# Mutating a minibinder against an IS110-like transposase domain

The target was a transposase IS110-like N-terminal domain-containing protein from Pseudomonadota.

Target sequence: MIDITNNSKNLTLVAIDIAKKSHDALIQFANGHSVQMKIENSLQGYQRLWVECCKHPSVVRIGFEPTADYHRNVAYWFQQQGAQCHLVSSLSCARAREMLYQTWDKNDRKDTSVIMYLLNQGISRPFFDPLVHQTGLPRLC

Starting binder sequence: SAAERQQRKVERGIEKHLLRKLKKGEKLSKASREFAEELFENNPNSTARKNPRLWELYKKAKAQ

The predicted pose of the binder on its target:
């Protein structure tokens, strides 16, 4: 396991638009590449996303809005894998959406894009599921 | 990178928006004002806050 510092070159960001049956995900690798994918709200869907994230070794930070209880299953699973989970408040997303959608073209007008922008600006806060035991440094995936 | 391109697009859009409001003497909408406050004032490490030209425009728009 590689020791993770605060080097931004080693950080993969994931924005997840959480829904009841499926999720839209946008992955931004440290090298600047990005991937969009849709996953089912299931163990198999979570595993598919994680495999994609791990194609470039990095600490993974996953951001999402709170959505009733649906985000808790996502956070629990990904924190067990060693990802950092961050909440992006629904208020911050609502405030940002008006201005961002005026500046972006149609293809960028997605909730994952809003969440990704806020993650890149550091407008998020760590989320720790109380059922996850986490005592060590973040792991590379 | 895509992130850097997105950030530059947002900053250009904010600039155009602030200049238009200053020229017309119009106030920002509630959502836009709150977003700008969050971006410029509550997050000093944001790329927008670090853009000196944009920071000056924001201060002028806020003062009107």
């Amino acid at each position: 396991m590689i020791d993770i510092t605060n080097n931004s070159k080693n950080l993969t960001l994931v924005a997840i638009d959480i829904a009841k049956k499926s999720h839209d995900a946008l992955i931004q690798f440290a090298n600047g590449h990005s991937v969009q994918m849709k996953i089912e709200n299931s163990l198999q869907g979570y595993q598919r996303l994680w495999v994609e994230c791990c194609k470039h070794p990095s600490v993974v930070r996953i951001g999402f809005e709170p959505t009733a209880d649906y985000h808790r299953n996502v956070a629990y699973w990904f924190q067990q894998q060693g990802a950092q989970c961050h909440l992006v408040s629904s208020l911050s997303c609502a405030r940002a959406r008006e201005m961002l959608y005026q500046t972006w073209d149609k293809n960028d007008r997605k909730d994952t894009s809003v969440i990704m922008y806020l993650l890149n600006q550091g407008i998020s806060r760590p989320f720790f599921d109380p059922l996850v035991h986490q005592t060590g440094l973040p792991r590379l995936c | 990178s895509a992130a850097e391109r997105q950030q530059r697009k947002v900053e250009r859009g904010i600039e155009k928006h602030l200049l238009r409001k200053l020229k017309k003497g119009e106030k920002l909408s509630k959502a836009s004002r709150e977003f700008a406050e969050e971006l410029f004032e509550n997050n000093p490490n944001s790329t927008a806050r670090k853009n000196p030209r944009l920071w000056e425009l924001y201060k002028k728009a806020k003062a009107q």

Every structure and binding outcome here came from prediction, not measurement.

## 1. A31K/E38W

Both mutations lay in binder helix 2. A31 had rested against target E98, while E38 had hydrogen-bonded to target S92 and touched I123. The pair yielded a binder predicted to grip the target far less firmly than the parent sequence, meaning the best design so far.

The variant could not be placed reliably on the target. Losing the S92 bond or crowding the interface with larger side chains could have been responsible, but neither mutation was tested alone.

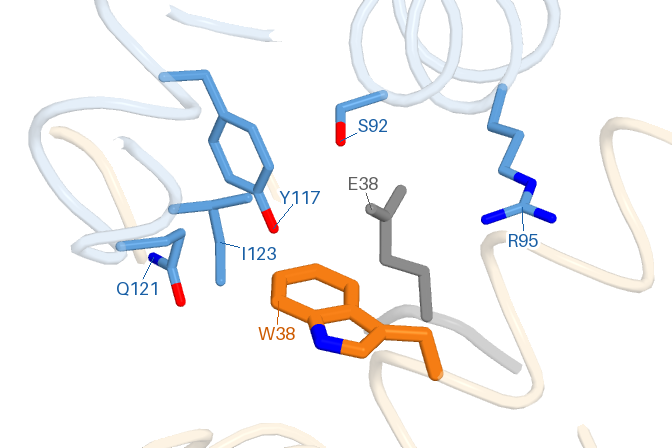
Binder mutation E38W, with the old side chain in gray, the new one in orange, and target S92, R95, Y117, Q121 and I123 in blue. Dashes in these pictures mark polar contacts in a single prediction; the text follows the consensus of the predictions, so the two can differ.

## 2. H17Y

In binder helix 1, H17 had lain against target M99. When H17Y was evaluated, the result was a much tighter predicted binder than the parent sequence, and the mutation was carried forward.

Y17 kept the M99 contact and also reached target Q102. Elsewhere, binder K9 met target W104 and binder A31 met target R95, although binder S32 lost its backbone hydrogen bond to target E98. The larger ring probably covered this patch more fully.

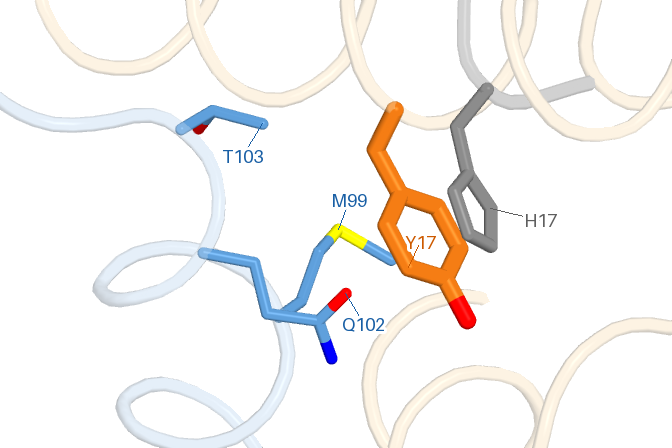
Binder mutation H17Y beside target M99, Q102 and T103.

## 3. V10I

V10, in binder helix 1, had nestled among target L100, W104 and Y117. V10I sent predicted binding sharply down relative to the parent sequence.

I10 retained W104 and Y117 but lost L100. Binder K9 stopped packing against target W104 and D108, and binder Q6 lost its hydrogen bond to target S113. New contacts from binder A3 and F35 did not compensate. One extra carbon seems to have shifted the helix out of a snug fit.

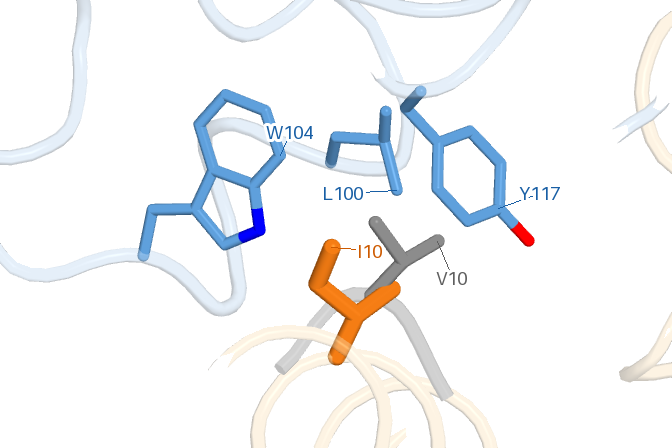
Binder mutation V10I among target L100, W104 and Y117.

## 4. A48P

Binder loop residue A48 had only grazed target Y117. The A48P variant was predicted to engage the target far less strongly than the parent sequence did.

No dependable model of the complex emerged. Proline restricts the backbone and lacks an amide hydrogen, so it may have distorted the loop that presented binder T47 to target Q121.

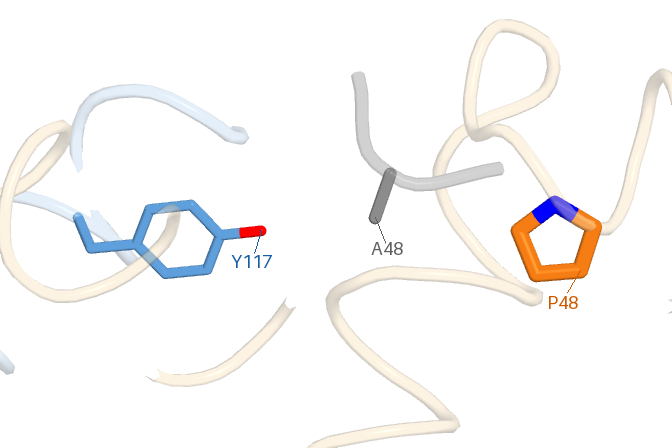
Binder mutation A48P, overlaid on the parent sequence's pose, near target Y117.

## 5. F35M

F35, in binder helix 2, had pressed against target R95, A96 and M99. With F35M, the binder appeared in the prediction to bind much less tightly than the parent sequence.

Its position on the target became uncertain. Methionine is also hydrophobic, but its flexible chain probably could not replace the broad, rigid face of a ring.

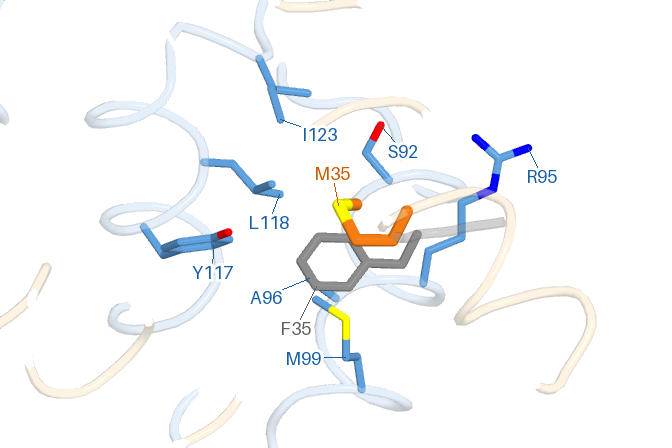
Binder mutation F35M with nearby target residues, including R95, A96, M99 and Y117.

## 6. Q6Y

In binder helix 1, Q6 had hydrogen-bonded to the backbone of target S113 and leaned on Y117. Under Q6Y, predicted binding was severely impaired compared with the parent sequence.

The modelled complex was too uncertain to interpret. A stiff, bulky ring may not have fitted the space that glutamine had occupied beside the target helix.

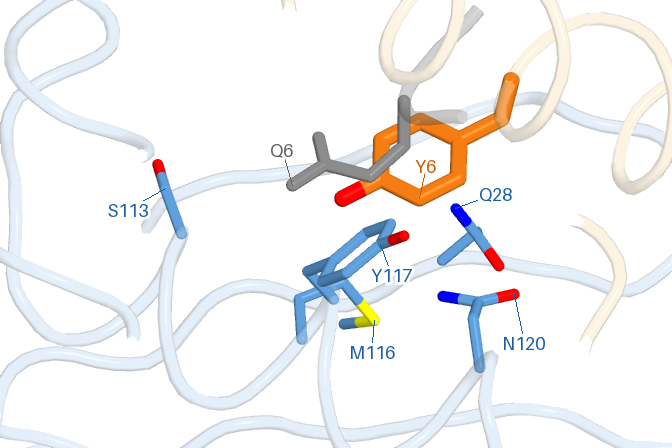
Binder mutation Q6Y near target Q28, S113, M116, Y117 and N120.

## 7. S1L

S1, at the binder's amino terminus, had made only glancing contact with target G32. S1L yielded a binder expected to hold the target far less firmly than the parent sequence.

No convincing binding arrangement was found, and so slight a contact did not explain so large a loss. Serine often caps the start of a helix, a role leucine fills poorly, but that explanation remained a guess.

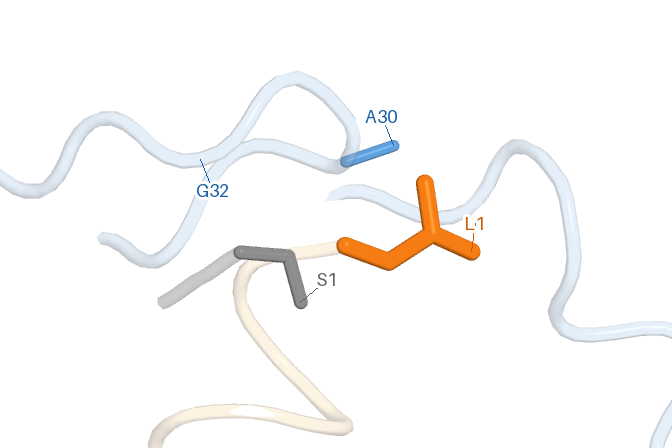
Binder mutation S1L beside target A30 and G32.

## 8. T47S

Binder loop residue T47 had hydrogen-bonded to target Q121 through both backbone and side chain. On evaluation, T47S gave a looser predicted binder than the parent sequence.

S47 kept both bonds, so the contacts did not account for the decline. Threonine's methyl group may have helped to hold the loop in shape.

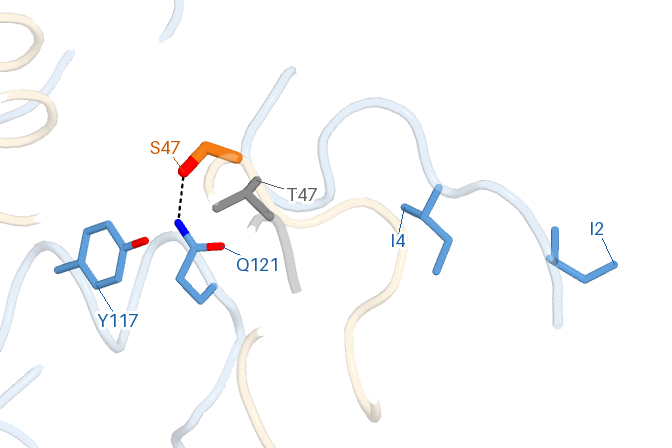
Binder mutation T47S with target I2, I4, Y117 and Q121.

## 9. V10F/T47S

Binder V10, in helix 1, had contacted target L100, W104 and Y117, and binder T47, in the loop, had bonded to target Q121. Together, V10F/T47S took computed binding far below that of the parent sequence.

The variant had no well-defined placement. T47S alone had cost less, which suggested that phenylalanine added to the damage, plausibly by overfilling a site where even isoleucine had fitted poorly.

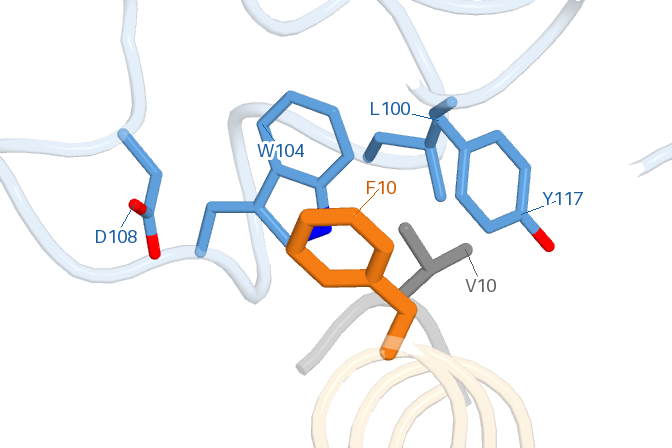
Binder mutation V10F among target L100, W104, D108 and Y117.

## 10. A3F/L39V

A3, in binder helix 1, had brushed target Q28 and N120, while L39, in binder helix 2, had rested on target Y117. The A3F/L39V variant was predicted to engage the target more strongly than the parent sequence did, and both mutations were kept.

F3 lay against N120, and V39 maintained the Y117 contact. Binder Q7 also reached Y117, while binder K9 exchanged its salt bridge with target D108 for hydrogen bonds to that residue's backbone and to target S113. The helices may have settled more favorably, but neither mutation could be credited alone.

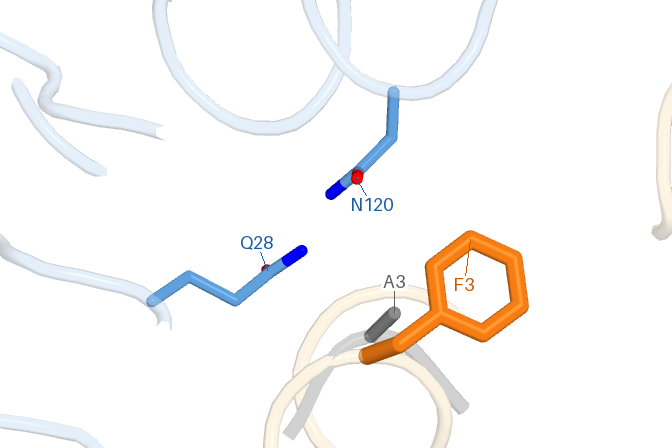
Binder mutation A3F beside target Q28 and N120.

## 11. R5A

R5, in binder helix 1, had donated a hydrogen bond to the backbone of target G32. With R5A, the modelled binder appeared to bind about as tightly as the parent sequence, which stayed in place.

A5 made no lasting contact, but binder A2, F3 and Q7 gained contacts with target H33, Q28 and N120, respectively. Either the arginine's bond was worth little or these gains offset its loss.

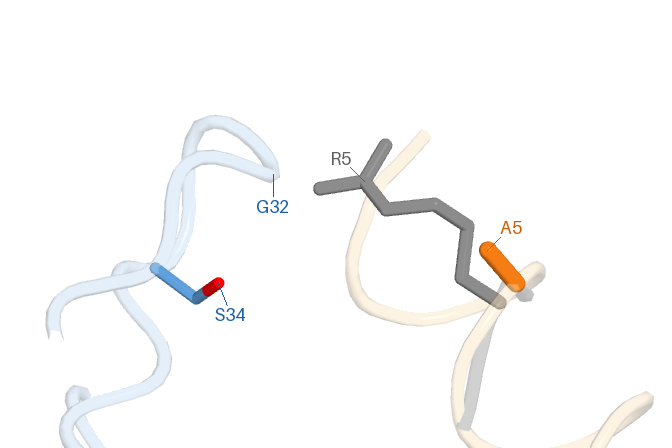
Binder mutation R5A near target G32 and S34.

## 12. F35L

In this parent sequence, F35 of binder helix 2 had touched target R95, A96, M99 and L100. Predicted binding under F35L was greatly impaired by comparison.

The complex could not be modelled with confidence. Since leucine and methionine both fared badly, the site probably depended on phenylalanine's size and flat shape as well as its hydrophobicity.

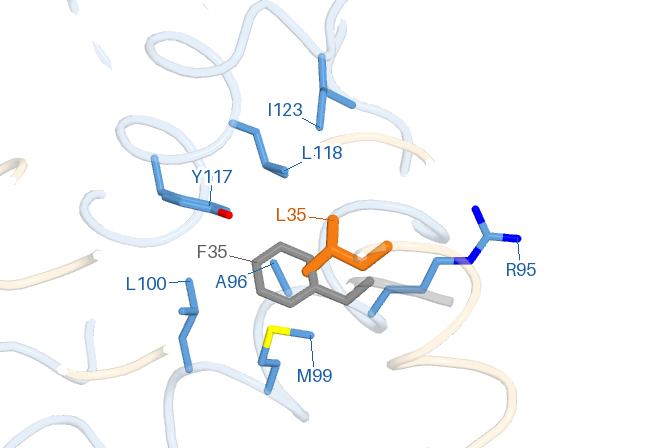
Binder mutation F35L with surrounding target residues, including R95, A96, M99 and L100.

## 13. R5N

Binder R5 had reached from helix 1 to the backbone of target G32. R5N yielded a binder predicted to grip about as firmly as the parent sequence, and it was not adopted.

The shorter asparagine found no consistent partner, while binder E11 gained a hydrogen bond and packing with target Y117. Again, the bond to G32 looked dispensable.

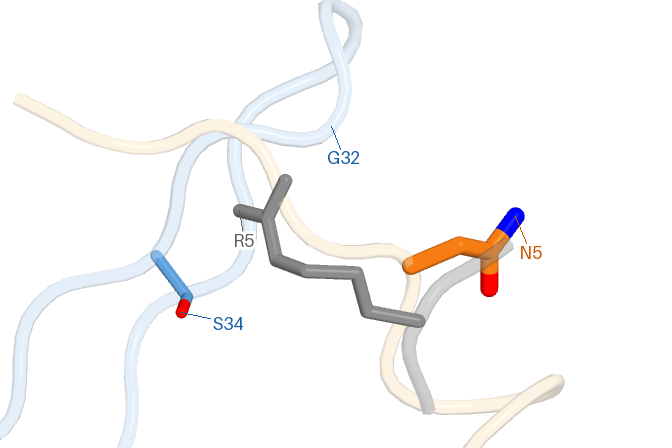
Binder mutation R5N alongside target G32 and S34.

## 14. R5H

Histidine next replaced the same binder arginine, the hydrogen-bond partner of target G32. When R5H was evaluated, the result was roughly as tight a predicted binder as the parent sequence, which was retained.

H5 had no stable contact with the target. Binder E11 again engaged target Y117, and binder F35 lost touch with target L100. The similar results for three different replacements suggested that position 5 contributed little.

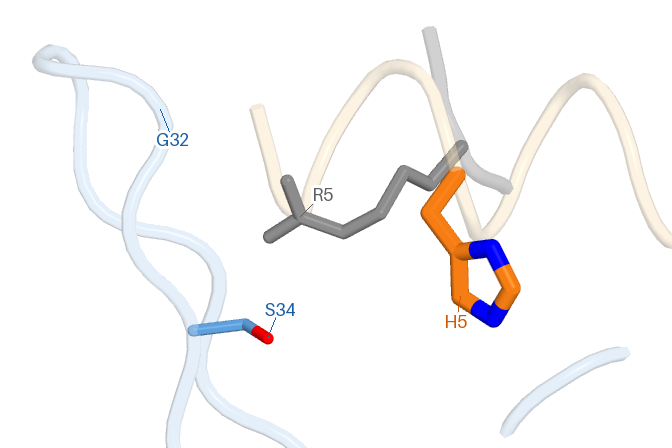
Binder mutation R5H with target G32 and S34.

## 15. V39D

V39, in binder helix 2, had sat against target Y117. V39D brought predicted binding steeply down from the level of the parent sequence.

No trustworthy bound structure resulted. Leucine and valine had both offered Y117 a nonpolar surface. Aspartate probably introduced a charge that was costly to bury, and it may also have weakened the helix.

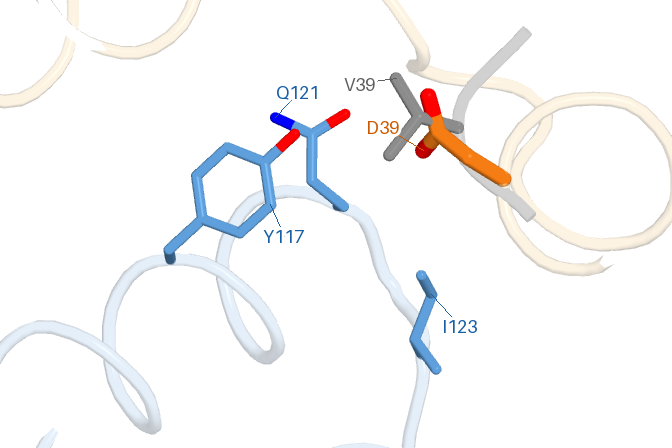
Binder mutation V39D near target Y117, Q121 and I123.

## 16. Q6L

In this parent sequence, Q6 of binder helix 1 had only skimmed target L26, Q28, S113, M116 and N120. The Q6L variant was computed to engage the target more strongly than the parent sequence did, and it became the new parent.

L6 settled against target S113, M116 and Y117. Binder K9 regained its salt bridge to target D108 in place of the backbone bond, while binder F3 left target N120 and binder Q7 left Y117. Leucine probably supplied nonpolar packing that glutamine could not, without the bulk of the tyrosine tried in an earlier parent.

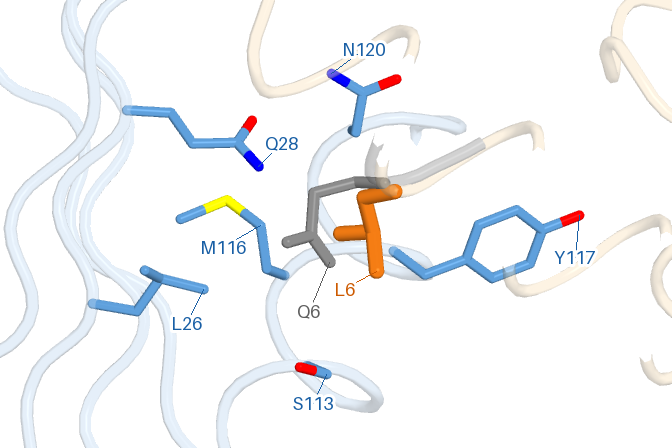
Binder mutation Q6L among target L26, Q28, S113, M116, Y117 and N120.

## 17. V10Y

V10 of binder helix 1 had remained tucked against target L100, W104 and Y117. With V10Y, the binder was predicted to bind far less tightly than the parent sequence.

Its placement on the target was unresolved. Every variant that enlarged position 10 had suffered heavily, consistent with a pocket that had room for valine and little more.

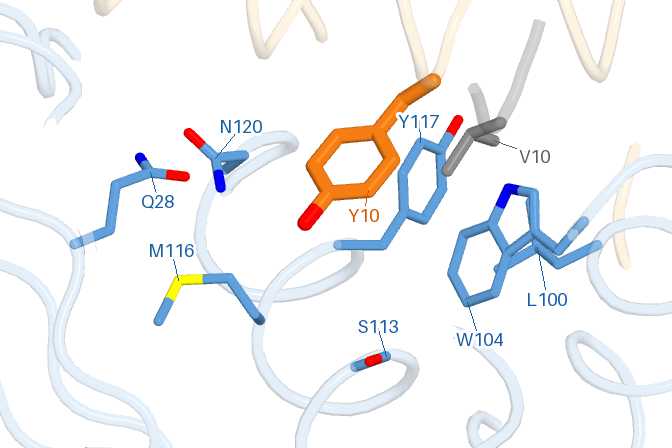
Binder mutation V10Y with neighboring target residues, including L100, W104 and Y117.

## 18. N43D

Binder loop residue N43 had touched target I123. Under N43D, predicted binding was essentially preserved, and the parent sequence stayed unchanged.

D43 made no persistent contact. Binder F35 lost target Y117, and binder T47 lost its backbone bond and packing with target Q121, but binder E38 gained a salt bridge to target R95. These changes may have balanced, with the new charge left harmlessly in solvent.

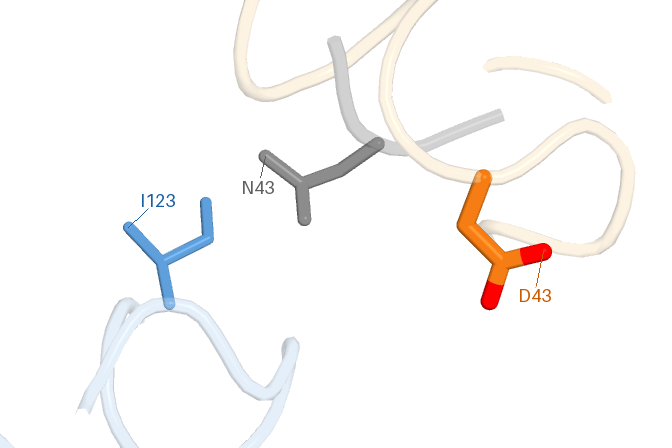
Binder mutation N43D beside target I123.

## 19. F3S

F3, in binder helix 1, had rested against target Q28. F3S yielded a binder expected to grip about as firmly as the parent sequence, and it was not carried forward.

S3 hydrogen-bonded to target N120, perhaps replacing what the ring had contributed. Phenylalanine thus seemed unnecessary here. This did not establish L39V as the source of the gain in variant 10, because serine was not the original alanine and Q6L had since altered the surroundings.

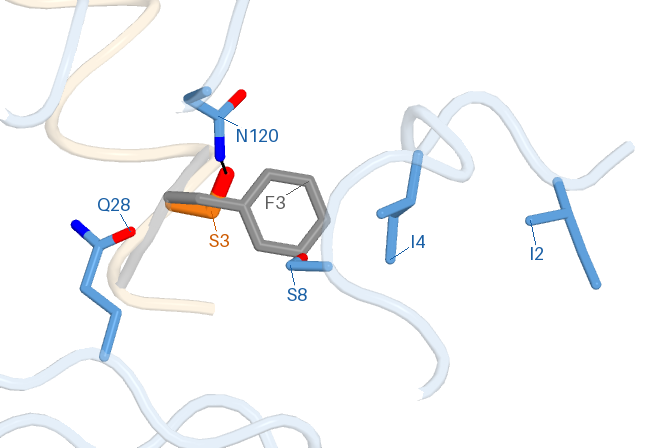
Binder mutation F3S with nearby target residues, including Q28 and N120.

## The final design and what the predictions favored

The best design came from variant 16 and carried A3F/Q6L/H17Y/L39V. Its modelled interface was confident, and it was predicted to bind far more strongly than the starting design.

Final binder sequence: SAFERLQRKVERGIEKYLLRKLKKGEKLSKASREFAEEVFENNPNSTARKNPRLWELYKKAKAQ

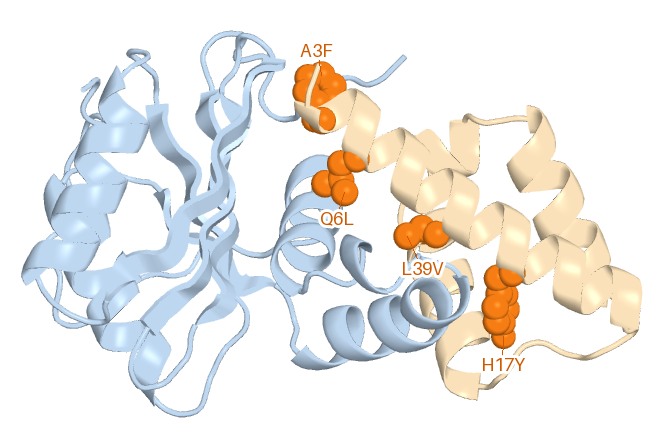
The whole final complex, with the target in pale blue, the binder in pale orange, and side chains that differ from the start as orange spheres.

The predictions favored a closely fitted nonpolar surface against the target helices bearing M99 and Y117. On binder helix 1, that meant leucine at position 6 against target S113, M116 and Y117, valine at 10 against L100, W104 and Y117, and tyrosine at 17 against M99 and Q102. On binder helix 2, it meant phenylalanine at 35, spanning both target helices, and a nonpolar residue such as valine at 39.

Around this core, threonine was preferred to serine at binder position 47, facing target Q121. The final model also paired binder K9, E34 and E38 with target D108, R95 and S92, respectively, although none of those three binder residues was mutated alone. Binder positions 3, 5 and 43 tolerated the substitutions tried.

The predictions argued against enlarging binder position 10, placing tyrosine at 6, exchanging the ring at 35 for an aliphatic chain, or introducing aspartate at 39. They also disfavored proline at 48, leucine at 1 and the A31K/E38W pair. At the core positions, predicted binding depended on a side chain's size and shape, and hydrophobicity alone was not enough.